A minibinder against a bacterial HI0074 family protein

The target is a bacterial nucleotidyltransferase substrate binding protein of the HI0074 family.

Target sequence: MKSGKLENSLINLRKATDRFAEALQEAQSSIVMDATIQWFEFTYELMWKTLKIFLEDIHGIRAVSPRLVFKEAYALSIIEQEDIFLEMIQSRNLLSHTYNEEQAEQIYKKCPLYLSAINDLYQRISVS

Starting binder, 64 residues: RYMNLFELFLLARHSRKAAKKLIELIRFFGDSIEFILENLAPDYLSPEDTEKFKKFSKKVLKER

Backbone model:
């Protein structure tokens, strides 16, 4: 059973994943790469916060950071591959520091993998 | 360095480069700007700055 807060969060996460996917379909350019990385940041934030709400509402688990959220979700088999989500933490943290075009391209190239993992998570938590 | 849409908005009053990049990104995001503002702006901007961004983005999208 889903609360209204969780249901709204899932709707917004789905909209973000749709737009993230659309950005990834554009031909690579400086502006497309910048925008796609921002969709990663925004979708990541909505994703871990949606998962946080899910853990609290459905499982009675309060996790207050992305790392704790992903650890609990892995322990409950909500996510099957924790290491991809831990890599997203690292990529998200890199965006908060000074970095260069090569680092931006590395994150951009990983975005399809990240979106696939976020989509798998979305499907898992939207069914319950 | 990488700066998201909201960080660019705050810097734009001090940097022509940031303002130019901001406009380019607003045009790329298009109609998604409203969704981004509604769901993500509270994490980055005051309510006052959110309203300023909303007005600015509408002007940018109208001008194309």
């Amino acid at each position: 059973m889903k609360s209204g807060k969780l249901e709204n969060s899932l709707i917004n996460l789905r909209k973000a994943t749709d737009r993230f996917a659309e950005a990834l379909q554009e031909a690579q350019s400086s502006i497309v790469m910048d925008a796609t990385i921002q969709w990663f940041e925004f979708t990541y934030e909505l994703m871990w916060k949606t998962l946080k709400i899910f853990l609290e509402d459905i499982h009675g688990i309060r996790a207050v950071s992305p790392r704790l959220v992903f650890k609990e979700a892995y322990a409950l088999s909500i996510i099957e591959q924790e290491d991809i989500f831990l890599e997203m933490i690292q990529s998200r943290n890199l965006l908060s520091h000074t970095y260069n075009e090569e680092q931006a391209e590395q994150i951009y190239k990983k975005c399809p993998l990240y979106l696939s993992a976020i989509n798998d998570l979305y499907q898992r938590i939207s069914v319950s | 360095r990488y700066m998201n849409l909201f960080e660019l908005f705050l810097l734009a009053r001090h940097s022509r480069k940031a303002a130019k990049k901001l406009i380019e990104l607003i045009r790329f995001f298009g109609d998604s700007i409203e969704f981004i503002l509604e769901n993500l702006a509270p994490d980055y901007l005051s309510p006052e700055d959110t309203e300023k961004f909303k007005k600015f983005s509408k002007k940018v999208l109208k001008e194309r």

All structures here are predicted, and every binding outcome is computed from them rather than measured.

The first mutant, R16P, replaces the binder's Arg16, a helix 2 residue with no steady target contact. With R16P present, predicted binding appears unaffected, so the starting design remains the reference. Proline makes no steady contact either, which probably explains the tolerance, although it usually strains a helix.

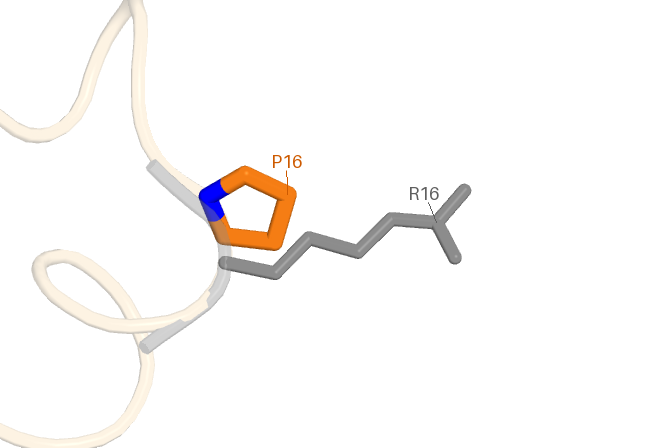
R16P, with no target residue near enough to draw; close-ups show the old side chain in gray, the new one in orange and target residues in blue. Throughout, dashed lines are the polar contacts of just the one model drawn; the text follows the consensus of the predictions, so the two can differ.

L25I changes the binder's Leu25, in helix 2, which rests against the target's Ile31 and Ala35. Compared with the reference, it produces far looser predicted binding and is dropped. Isoleucine keeps target Ile31 but loses Ala35. Branching closer to the backbone probably fits this hydrophobic patch poorly.

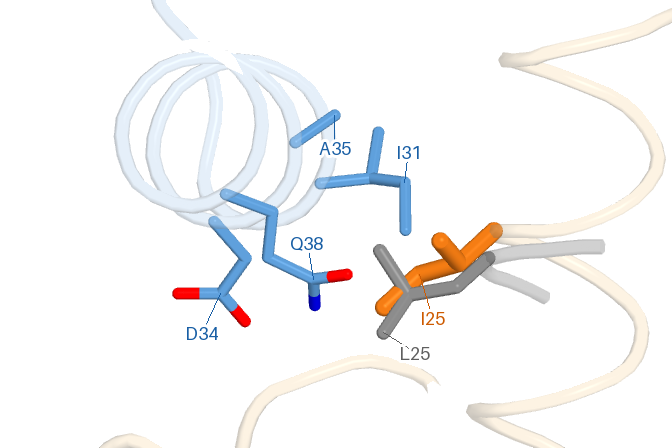
L25I with target Ile31, Asp34, Ala35 and Gln38.

F28W+F35Y enlarges two binder aromatics. Phe28, in helix 2, covers target Ile31, Val32 and Ala35, while Phe35, in helix 3, lies against target Asn12, Lys15, Ala16, Trp39 and Leu46. Against the reference, the pair is predicted to be far worse and is discarded. Both keep their contacts, with tryptophan also reaching target Ala23 and tyrosine hydrogen bonding to the backbone of target Asn12. Crowding is possible, but the contacts do not explain the loss.

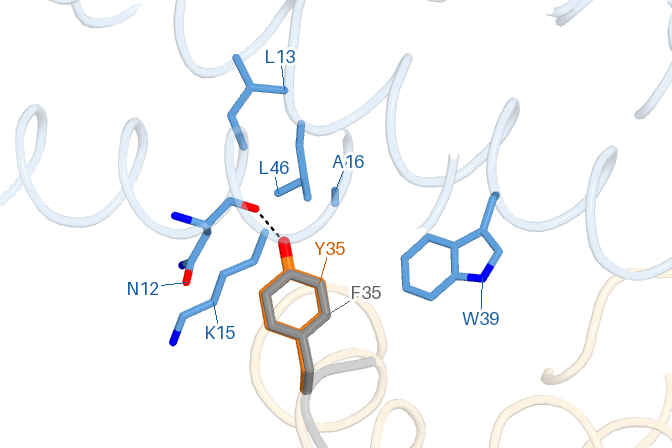
F35Y with target Asn12, Lys15, Ala16, Trp39 and Leu46.

In S32D, the old serine in binder helix 3 hydrogen bonds to target Arg19 and touches Trp39. This mutant's predicted binding is stronger, and it becomes the reference. Aspartate keeps both neighbors and forms a salt bridge with the arginine, so charge pairing is the likely source of the gain.

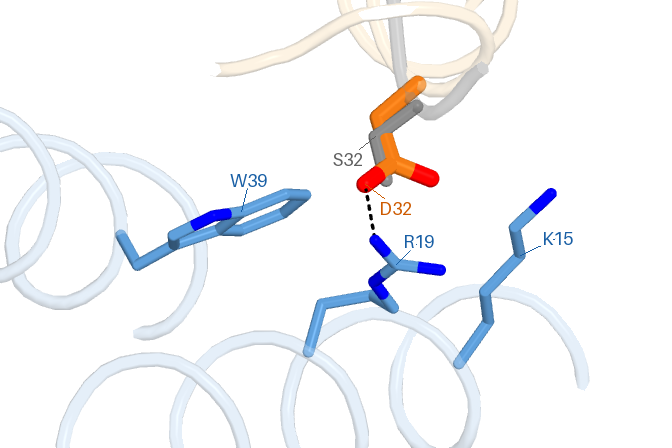
S32D with target Lys15, Arg19 and Trp39.

L5I+D43E alters the binder's Leu5, in helix 1, whose backbone hydrogen bonds to target Gln38, and its loop residue Asp43, which pairs with target Lys49 near the like-charged Glu45. With both replacements, modelled binding appears unchanged, and the reference stands. The same interactions persist, as expected when a bond uses the backbone and a charge is conserved.

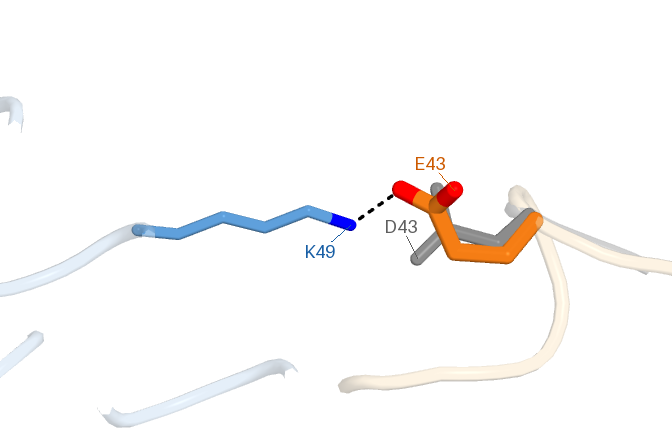
D43E with target Lys49.

N4Q+L25S replaces the binder's loop residue Asn4, which touches target Gln38 and hydrogen bonds to Glu41, along with Leu25 on the target's Ile31 and Ala35 patch. The combination gives far looser predicted binding than the reference and is rejected. Glutamine keeps the bond, but serine only grazes the target, and binder Met3 and Phe6 lose contacts too. Given L25I, the missing leucine is the likelier cause, though it is not isolated here.

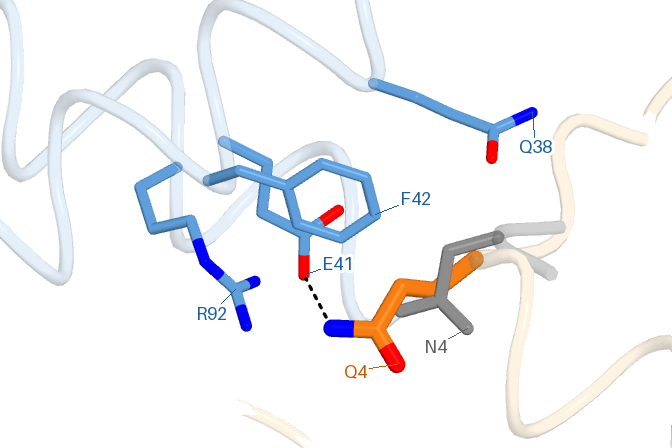
N4Q with target Gln38, Glu41, Phe42 and Arg92.

R1L+L40M changes the binder's terminal Arg1, which only brushes target Thr98 and Tyr99, and its Leu40, in helix 3, which sits on target Phe42. The pair is predicted to do better and becomes the reference. Leucine settles on target Thr98, and methionine adds target Glu45. Binder Tyr2 also shifts, giving up target Ile37, Gln38 and Glu41 for Asp34, Asn100 and a backbone bond with Tyr99. A better-seated terminus may help, but neither replacement can be credited alone.

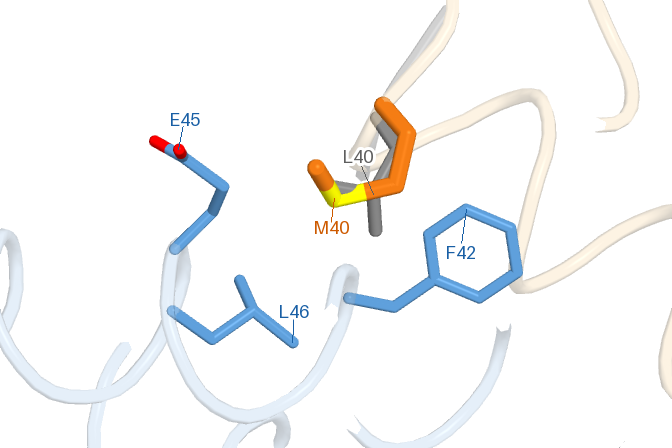
L40M with target Phe42, Glu45 and Leu46.

L5A shortens the binder's Leu5, whose backbone bonds to target Gln38. Its predicted binding is weaker than that of the reference, so leucine stays. The bond survives, but binder Tyr2 loses a hydrogen bond to target Glu101 and binder Met3 leaves target Thr98. Since isoleucine was tolerated, hydrophobic bulk here may help position the binder's N-terminus.

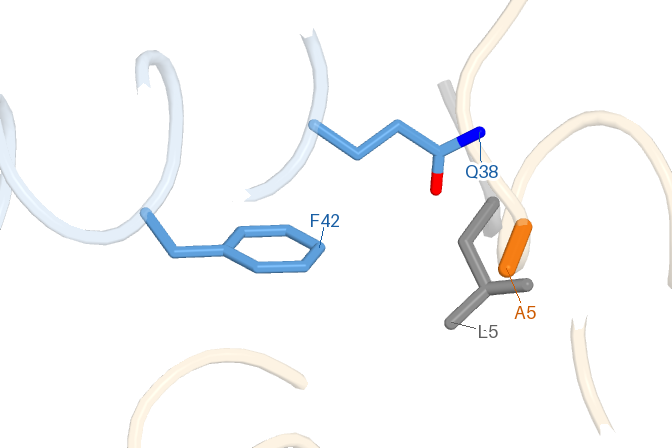
L5A with target Gln38 and Phe42.

Y2H+F28H puts histidine at two binder sites. Tyr2, in the terminal loop, touches target Met33, Asp34, Asn100 and Ala104 and bonds to Tyr99 and Glu101, while Phe28 covers target Glu26, Ile31, Val32 and Ala35. In their presence, predicted binding appears unaffected, and neither is adopted. Binder His2 keeps both bonds and adds one to target Asp34, while binder His28 holds only target Ile31 and Ala35. Smaller rings may suffice, or a gain may offset a loss.

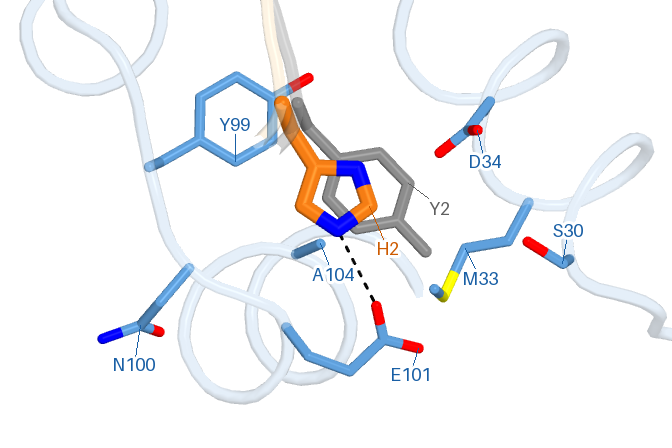
Y2H with target Ser30, Asp34, Tyr99, Asn100 and Glu101.

L1T+M40T replaces the binder's Leu1, on target Thr98, and Met40, on target Phe42 and Glu45. Compared with the reference, it gives equivalent predicted binding and is set aside. The first threonine still touches target Thr98, and the second meets target Phe42 and Leu46, suggesting that neither site requires a long side chain.

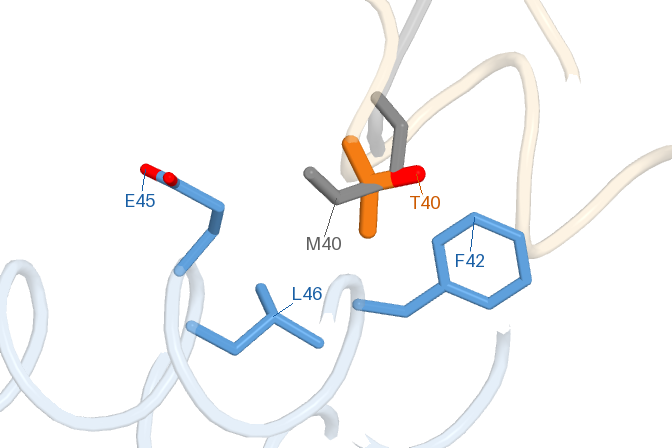
M40T with target Phe42, Glu45 and Leu46.

K21Q+F35Y changes the binder's Lys21, in helix 2, which forms a salt bridge with target Asp34, and Phe35, beside target Asn12, Lys15, Ala16 and Trp39. The prediction puts it level with the reference, which is retained. Glutamine hydrogen bonds to target Asp34, and tyrosine bonds to the target backbone at Asn12 and Ala16. Tolerance of tyrosine here points to tryptophan as the problem in F28W+F35Y, although the backgrounds differ.

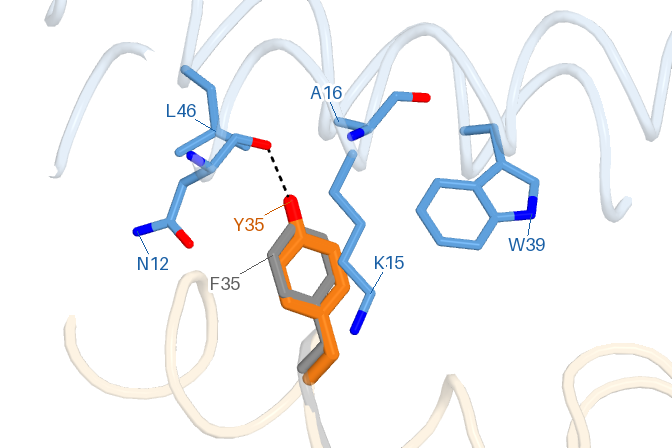
F35Y with target Asn12, Lys15, Ala16, Trp39 and Leu46.

N4R replaces the binder's Asn4, now only in light contact with target Gln38 and Glu41. Its modelled binding is on par with the reference, and it is not kept. Arginine forms a salt bridge with target Glu41 and touches Leu95 and Ser96, but it also nears the target's Arg92. That repulsion, and binder Phe6 leaving target Phe42, may cancel the benefit.

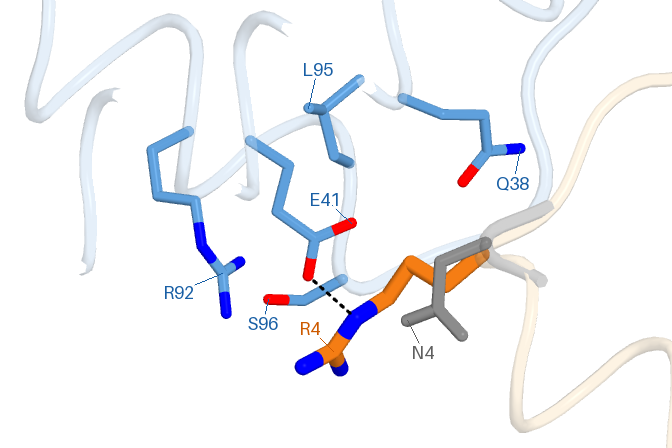
N4R with target Gln38, Glu41, Arg92, Leu95 and Ser96.

K21R+M40F revisits the binder's Lys21, paired with target Asp34, and Met40, on target Phe42 and Glu45. With these replacements, predicted binding appears enhanced, and the mutant becomes the reference. Arginine keeps the salt bridge, hydrogen bonds to target Ser30 and lies against Ile31, while phenylalanine meets target Phe42 and Leu46. The arginine's wider reach and the added hydrophobic packing are both plausible contributors.

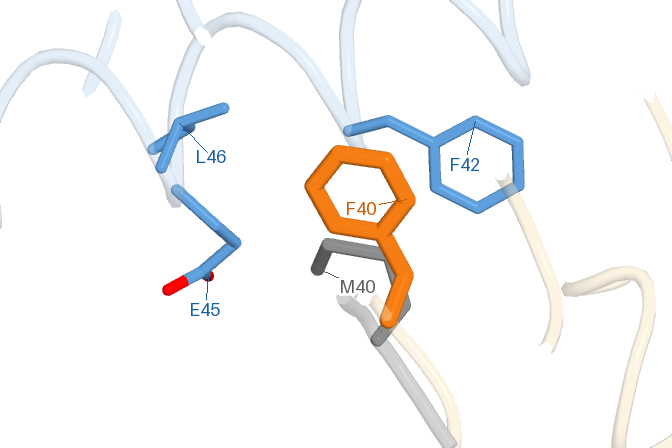
M40F with target Phe42, Glu45 and Leu46.

F6W+E24K alters the binder's Phe6, in helix 1 against target Phe42, and Glu24, in helix 2 against target Ile31. It yields predicted binding equivalent to the reference and is not carried forward. Tryptophan hardly reaches target Phe42, while lysine still touches target Ile31. That contact probably depends on the side chain's carbon stem rather than its charge.

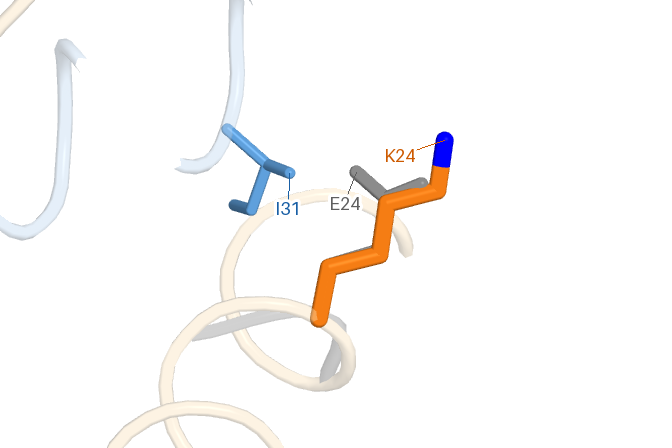
E24K with target Ile31.

F29Y adds a hydroxyl to the binder's Phe29, in helix 2, which nestles among target Ala35, Gln38 and Trp39. It is predicted to be worse than the reference, so phenylalanine stays. Tyrosine loses target Gln38 and gains no hydrogen bond, and binder Phe28 leaves target Ala23. The site probably has little room for an unpaired polar group.

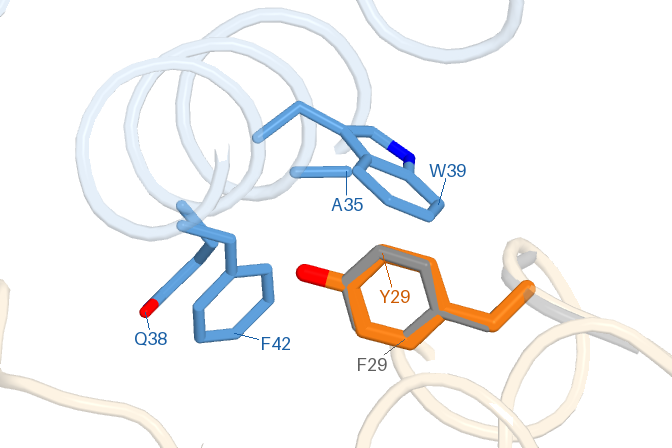
F29Y with target Ala35, Gln38, Trp39 and Phe42.

M3Q+F40I changes the binder's loop residue Met3, which touches target Thr98 and bonds through its backbone to Gln38, and Phe40, on target Phe42 and Leu46. Predicted binding matches that of the reference, which is kept. Both new residues preserve these contacts, suggesting that the binder needs neither methionine at position 3 nor a ring at position 40.

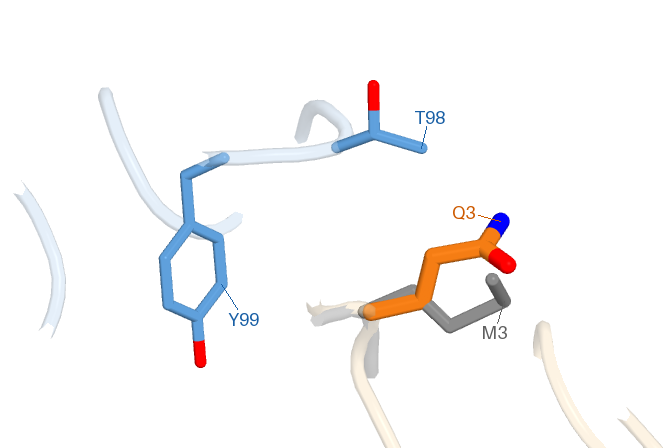
M3Q with target Thr98 and Tyr99.

The best design carries R1L, K21R, S32D and L40F, the last by way of methionine. Its predicted binding is far better than that of the starting design, and the interface is modelled with confidence.

Final binder: LYMNLFELFLLARHSRKAAKRLIELIRFFGDDIEFILENFAPDYLSPEDTEKFKKFSKKVLKER

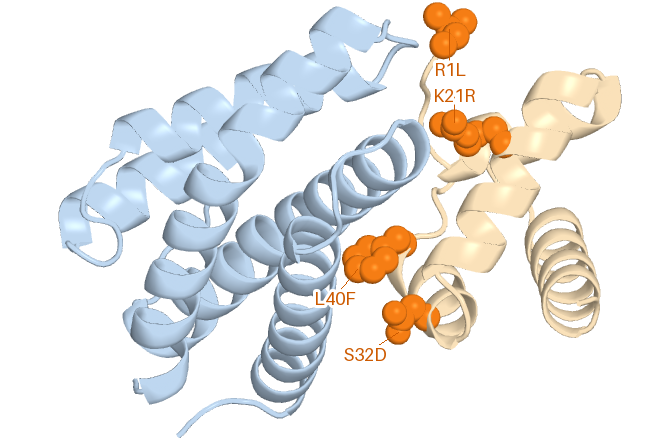
The final complex, with the target in pale blue, the binder in pale orange and side chains that differ from the start as orange spheres.

The predictions favor a close-fitting hydrophobic face over the target's Ile31, Ala35, Trp39 and Phe42. On the binder, that means leucine at position 25, phenylalanine at 29 and aromatic rings at 28 and 35. Ile36, never varied, also lies on this surface, while position 40 accepts several shapes. Around this face, they favor aspartate at binder position 32 opposite target Arg19 and, less certainly, arginine at 21 opposite target Asp34. The binder's N-terminus holds target Gln38 and Tyr99 through backbone bonds and appears to need a bulky hydrophobic residue at position 5. The binder replacements to avoid are isoleucine and probably serine at 25, tyrosine at 29, alanine at 5 and probably tryptophan at 28.